# Designing a minibinder for a Gloeobacterales transcriptional regulator

The target is a transcriptional regulator from Gloeobacterales, or possibly one domain of it.

Target sequence: MPFPRSRSRPPKLRLPLVLNREECEVLGCALEQAIAEAAPGSDELALLYTLLRKTERIGRKFADEATRWGTDDLGDD

Starting binder sequence: DLEELRRQIRSHENKTERIIERQRPSRRARRQIRRAARGYRREGLRLRRRARRKIAAGRDREKVIDLASWKITLAFRRLLLRIHDILLANA

The predicted pose of the binder on its target:
């Protein structure tokens, strides 16, 4: 008899990354440099872009908050 | 200062050209990437122009430039994400 097929697998562990603005700036800059140097079509390049997308989303929240409280909205700026 | 924002934009454009050189995209993908980069340049220069107007209107220079610089950085990161989409679509 083959081993019973598992009906469920544990979900992949995903943990939040909490950054302040300065950490977001530094991490993004490091990602930009790594992307410029990564081998074409590599798994590394794909992962770097995934990280950049997450970092850009976080960074946009800081810009939106600064605009909202700093009186610089998209219509004025 | 405002000239620093222009230098920031140029630095991002140079980085885009290095990406093109490294990734060796197809002719079609290269054209699409360069079109996206021109859109980024227009947005970056727009952000700088608006920063200049706010400073002329009496707003805090340091805060205005800092926010504009951050928005330019975010626009560049969006360009990079667009470049990735172009590379995947033309792979």
């Amino acid at each position: 008899m083959p081993f019973p097929r598992s009906r469920s697998r544990p979900p992949k562990l995903r943990l939040p990354l909490v950054l302040n603005r300065e950490e977001c700036e530094v991490l993004g800059c490091a990602l930009e440099q790594a992307i410029a140097e990564a081998a074409p079509g590599s798994d590394e390049l794909a992962l770097l872009y995934t990280l950049l997308r997450k970092t850009e989303r976080i960074g946009r929240k800081f810009a939106d908050e600064a605009t909202r409280w700093g009186t610089d909205d998209l219509g004025d700026d | 200062d405002l000239e620093e924002l222009r230098r920031q934009i140029r630095s991002h454009e140079n980085k885009t050209e290095r990406i093109i050189e490294r990734q060796r995209p197809s002719r079609r993908a290269r054209r699409q990437i360069r079109r996206a980069a021109r859109g980024y340049r227009r947005e970056g220069l727009r952000l700088r122009r608006r920063a200049r107007r706010k400073i002329a209107a009496g707003r805090d220079r340091e805060k205005v430039i800092d926010l504009a610089s951050w928005k330019i950085t975010l626009a560049f990161r969006r360009l990079l994400l667009r470049i990735h989409d172009i590379l995947l679509a033309n792979a």

All structures and outcomes below are predictions from a structural model, plausible but untested by experiment.

## Arg50→Lys

Arg50, in the binder's second helix, forms salt bridges with the target's Asp76 and Asp77. Is Arg50→Lys a predicted gain, loss or wash?

A wash. Lysine gives up those bridges and rests against target Leu74, suggesting that pairing with this acidic tail adds little. The starting sequence remains the working design.

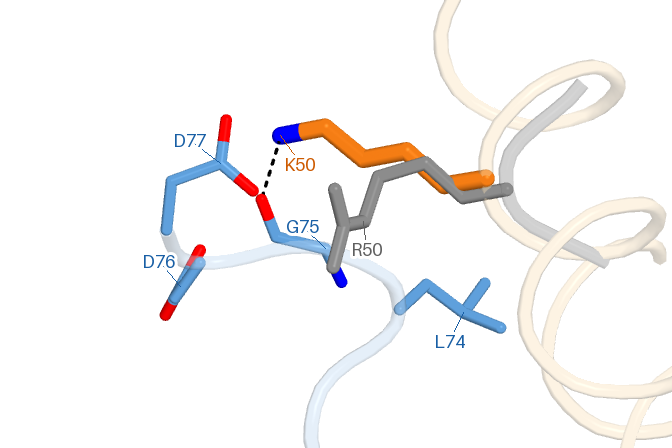
Arg50→Lys near target Leu74, Asp76 and Asp77, with the old side chain gray, the new one orange and target residues blue. Each close-up shows one of several predicted models, with close polar atoms joined by dashes; the description keeps to bonds found in a majority of the models.

## Leu81→Val

Leu81, in the binder's third helix, lies against target Leu52, Arg53 and Glu56. Does Leu81→Val raise predicted binding?

It doesn't; it lowers it. Valine reaches only Arg53, and farther away binder Ile19 loses contact with target Ala36. The shorter side chain probably leaves a gap over Leu52, so leucine stays.

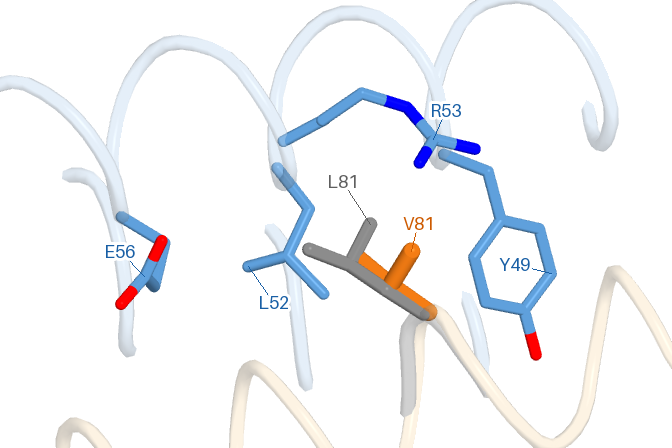
Leu81→Val with target Tyr49, Leu52, Arg53 and Glu56.

## Lys54→Asn

Lys54, in the binder's second helix, leans on target Asp72. Is the Lys54→Asn design expected to at least equal the working design?

Yes, it matches it. Asparagine hydrogen-bonds to target Asp72 and the backbone of Leu74, perhaps to little effect because bonds to an exposed tail compete with water. The mutation is not kept.

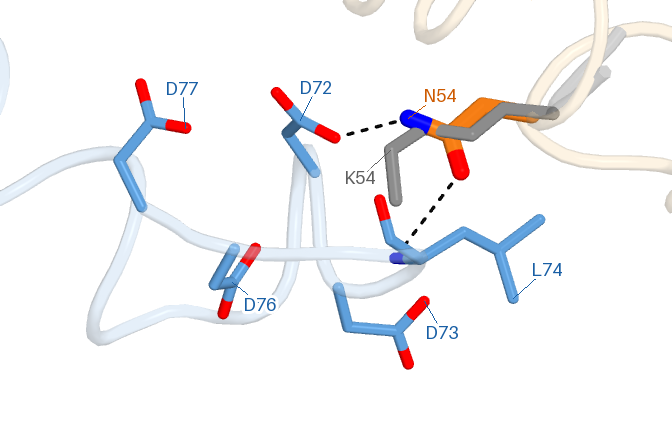
Lys54→Asn with target Asp72, Asp73 and Leu74.

## Arg59→Ile

Arg59, in a binder loop, hydrogen-bonds to target Thr71 and forms a salt bridge with Asp72. Is predicted binding lost with Arg59→Ile?

No, it's preserved. Isoleucine only grazes Thr71, while binder Arg46 picks up a salt bridge to target Asp77. The tail seems able to trade partners cheaply. The working design is unchanged.

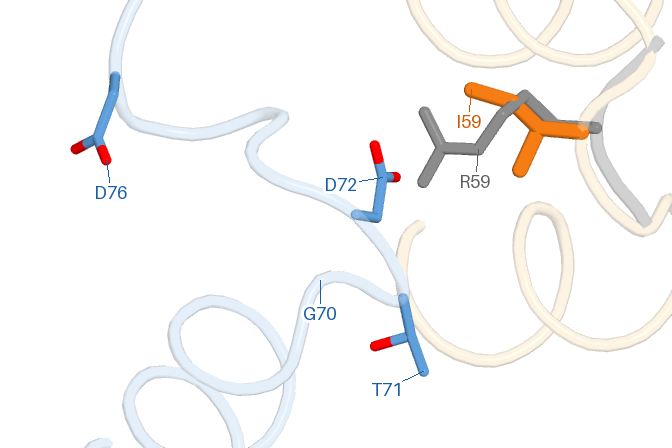
Arg59→Ile with target Gly70, Thr71 and Asp72.

## Lys54→Glu

Lys54→Glu reverses the charge of the binder residue resting on target Asp72. Where does the model place this design relative to the working design?

On par. Glutamate finds no lasting partner on the target. With lysine, asparagine and glutamate all faring alike, this position appears to contribute little, and lysine stays.

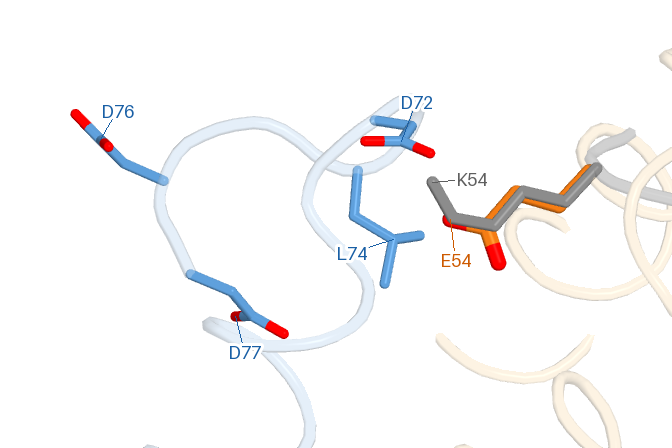
Lys54→Glu with target Asp72, Leu74, Asp76 and Asp77.

## Gln23→Lys

Gln23, in the binder's first helix, hydrogen-bonds to the backbone of target Ala38 and sits against Pro40. Does Gln23→Lys come out as a computed gain, loss or wash?

A loss. Lysine keeps the hydrogen bond but leaves Pro40. Binder Ile19 also comes off target Ala36, and binder Arg22 shifts its backbone bonding from Glu37 and Ala38 to Ala36. The helix probably sits less snugly against this target loop, so glutamine is retained.

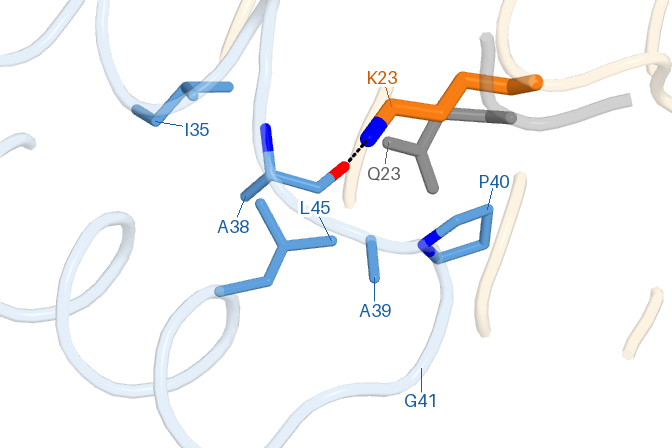
Gln23→Lys with target Ala38, Ala39 and Pro40.

## His84→Asn

His84, late in the binder's third helix, rests on target Tyr49. Does His84→Asn strengthen modelled binding?

It doesn't; binding is flat. Asparagine still meets Tyr49, so a ring is apparently not required here. The working design keeps histidine.

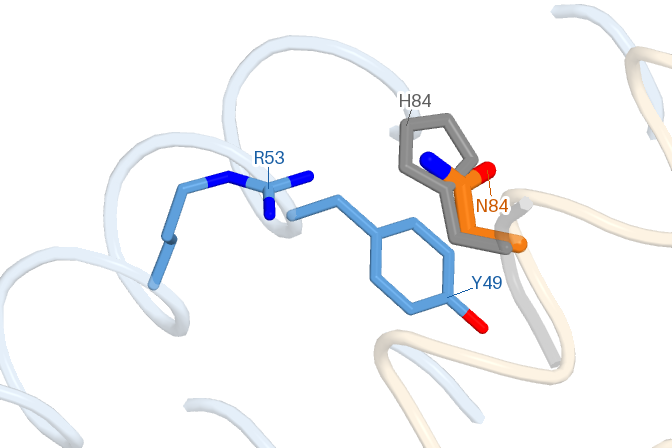
His84→Asn with target Tyr49 and Arg53.

## Trp70→Met

Trp70, in the binder's third helix, contacts target Arg21, Cys24, Glu25, Gly59 and Ala63, and hydrogen-bonds to the Gly59 backbone. Is the Trp70→Met design predicted to be at least as good as the working design?

Yes, and it surpasses it. Methionine keeps only the Arg21 and Ala63 contacts. Along the same helix, binder Leu74 now reaches target Arg60, and binder Arg77 loses its backbone bonds to target Cys24 and Glu25. The contacts alone don't explain the gain, though a slimmer, flexible side chain may let the helix settle better. This becomes the working design.

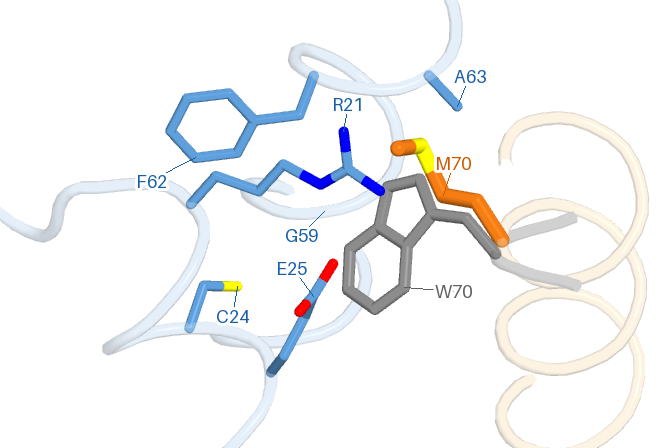
Trp70→Met with target Arg21, Cys24, Glu25, Gly59 and Ala63.

## Arg77→Trp

Arg77, midway along the binder's third helix, lies against target Gly28, Leu52 and Glu56 and forms a salt bridge with Glu32. Does Arg77→Trp cost any predicted binding?

No, binding is gained. Tryptophan keeps those neighbors, adds target Cys24 and Thr55, and replaces the bridge with a hydrogen bond to Glu32. Glycine has no side chain, so Gly28 likely leaves a hollow between the target's helices that the broad indole ring fills while its NH serves the glutamate. The working design now carries Met70 and Trp77.

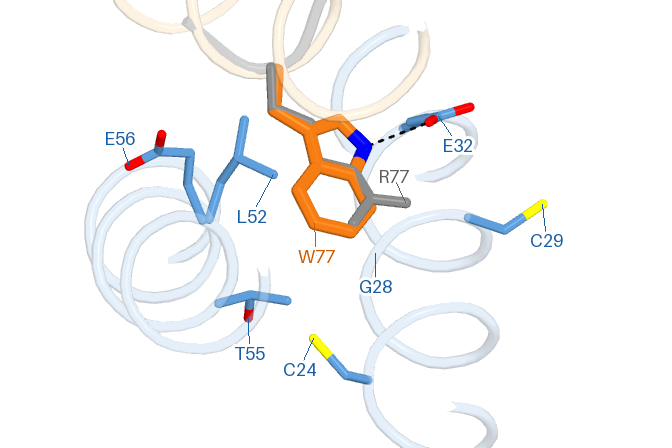
Arg77→Trp with target Cys24, Gly28, Glu32, Leu52, Thr55 and Glu56.

## Arg50→Val

In the current working design, Arg50 only brushes target Leu74 and Gly75. Where is Arg50→Val expected to land by comparison?

Level with it. Valine makes glancing contact with target Asp77, and there was probably little interaction to lose. The mutation is set aside.

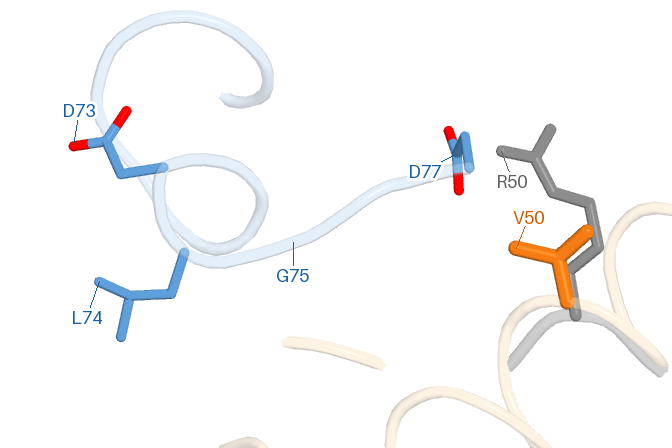
Arg50→Val with target Leu74, Gly75 and Asp77.

## Leu80→Ile

Leu80, in the binder's third helix, touches target Glu32 and Leu52. In the model, is Leu80→Ile a gain, a loss or a wash?

A wash. Isoleucine also reaches target Ile35 and Tyr49, but neighboring binder Leu81 loses Glu56. Either hydrophobic shape seems to cover the patch adequately, and leucine stays.

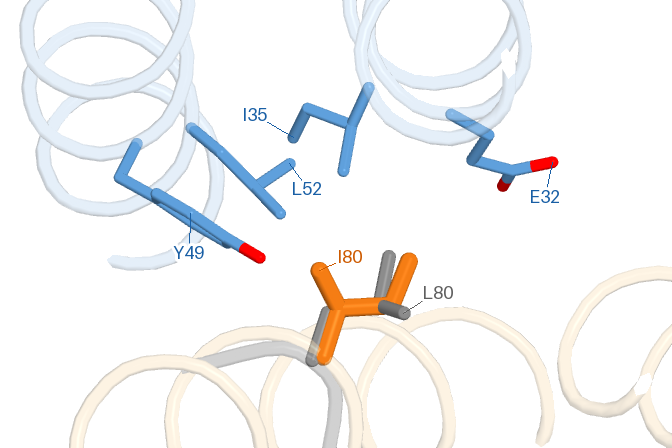
Leu80→Ile with target Glu32, Ile35, Tyr49 and Leu52.

## Arg59→Pro

The binder's loop residue Arg59 now lies against target Leu74. Does Arg59→Pro improve predicted binding?

It doesn't; binding holds steady. Proline has no consistent contact with the target. As with isoleucine, the arginine seems dispensable, but the mutation is not carried forward.

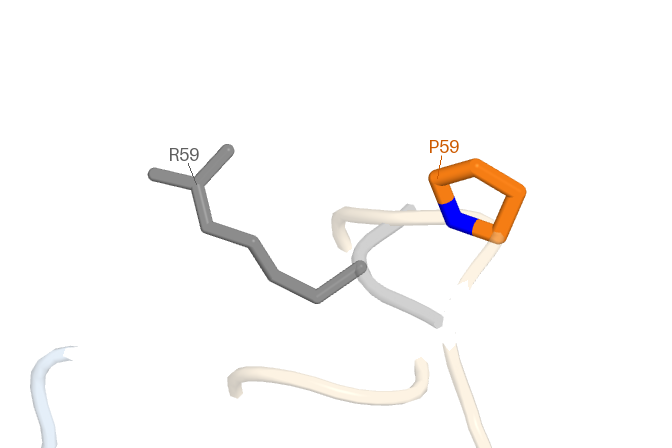
Arg59→Pro, with the old binder laid onto the new pose and no target residue close enough to draw.

## Asp66→Leu

Asp66, early in the binder's third helix, forms a salt bridge with target Arg21. Does Asp66→Leu keep computed binding at least at the working design's level?

Yes, it matches it. Leucine only skims Arg21, and binder Arg50 gains contact with target Asp77. The lost bridge may be too exposed to water to matter much. Aspartate is retained.

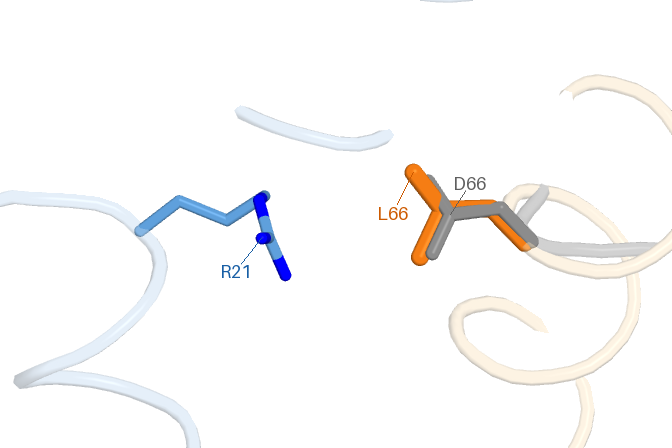
Asp66→Leu with target Arg21.

## Lys63→Tyr

Lys63, near the start of the binder's third helix, makes faint contact with target Asp72. Is binding predicted to decline with Lys63→Tyr?

No, it's preserved. Tyrosine hydrogen-bonds to the backbone of target Ala66 and rests on Gly70, but these contacts may be too peripheral to help. The working design stands.

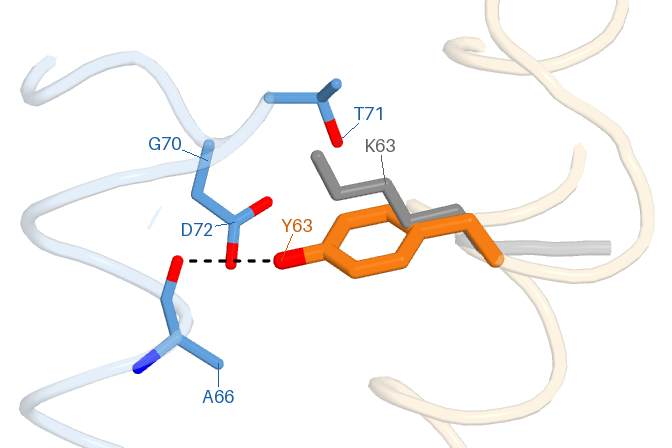
Lys63→Tyr with target Ala66, Gly70 and Asp72.

## Arg22→Ala

Arg22, in the binder's first helix, hydrogen-bonds to the backbone of target Glu37 and Ala38. Where does Arg22→Ala fall in the predictions, relative to the working design?

On par. Alanine just grazes target Ala36 and Pro40, and binder Gln23 loses its bond to Ala38. This suggests that packing, more than these hydrogen bonds, was what mattered in Gln23→Lys. Arginine stays.

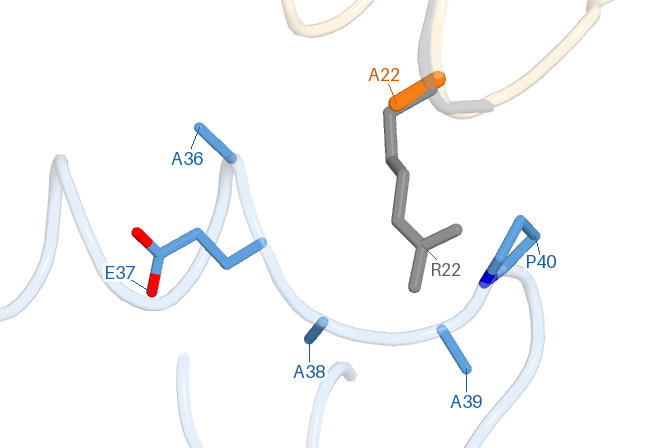
Arg22→Ala with target Ala36, Glu37, Ala38 and Pro40.

## Arg50→Glu

Arg50→Glu puts a negative charge where the binder lightly touches target Leu74 and Gly75, in the acidic tail. Is that a modelled gain, loss or wash?

A wash. Glutamate only brushes target Asp77. Positive, nonpolar and negative side chains all fare alike here, probably because the tail can move freely. The mutation is not kept.

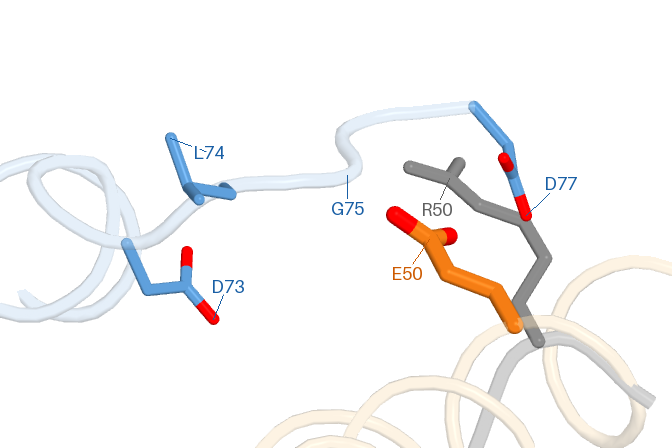
Arg50→Glu with target Leu74, Gly75 and Asp77.

## Arg53→His

Arg53, in the binder's second helix, has no stable contact with the target. Does Arg53→His raise expected binding?

It doesn't; binding is flat. Histidine finds no partner either, as fits a position outside the interface. The working design is unchanged.

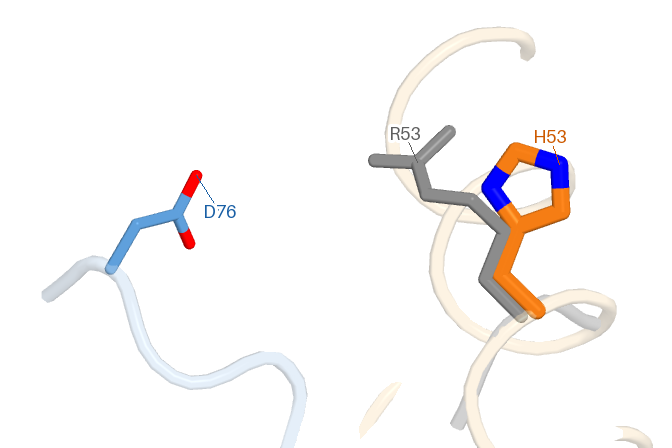
Arg53→His with target Asp76.

## His12→Asn

His12, in the binder's first helix, is only just within reach of target Glu32. Is the His12→Asn design predicted to hold its own against the working design?

Yes, it matches it. Asparagine makes the same marginal contact, so the interface probably changes little. Histidine stays.

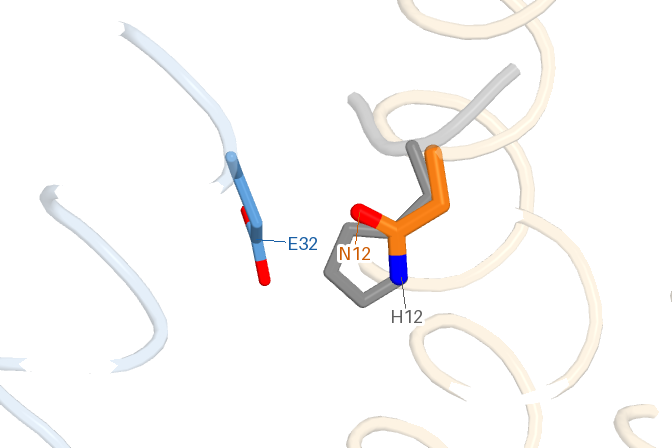
His12→Asn with target Glu32.

## The final design

The best design carries Trp70→Met and Arg77→Trp. It is predicted to bind far better than the starting sequence, and the model is confident of its interface.

Final binder sequence: DLEELRRQIRSHENKTERIIERQRPSRRARRQIRRAARGYRREGLRLRRRARRKIAAGRDREKVIDLASMKITLAFWRLLLRIHDILLANA

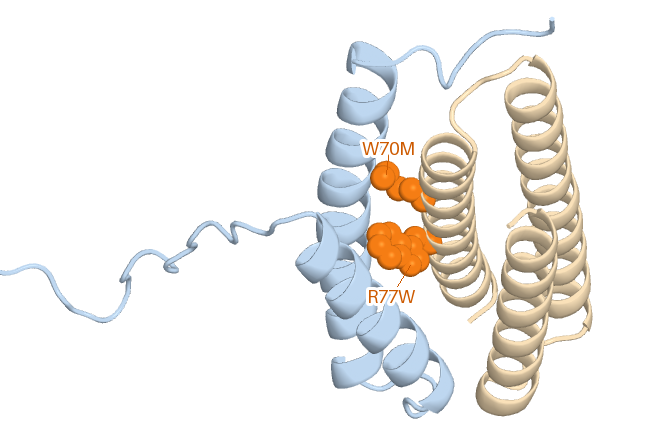
The whole final complex, with the target pale blue, the binder pale orange and the side chains that differ from the start as orange spheres.

## What does this target want from a binder?

The predictions favor an interface carried by the binder's third helix, lying across the target's helices. Position 77 does best with tryptophan, filling the space by target Gly28 and Leu52 while hydrogen-bonding to Glu32. Position 70 prefers flexible methionine to bulky tryptophan beside target Arg21, Phe62 and Ala63, though it was tested only alongside Arg77. Position 81 favors leucine's reach toward target Leu52, while 80 accepts leucine or isoleucine and 84 histidine or asparagine. In the first helix, Gln23 against target Pro40 is worth keeping.

The predictions argue against shortening Leu81 to valine or replacing Gln23 with lysine. They also offer no reward for tuning the binder against the target's acidic tail: every mutation tried at positions 50, 54, 59 and 63 leaves computed binding about the same, as does removing the polar contacts of Arg22 or Asp66. Fit along the central helix appears to count for more than charge pairs and hydrogen bonds at the edges.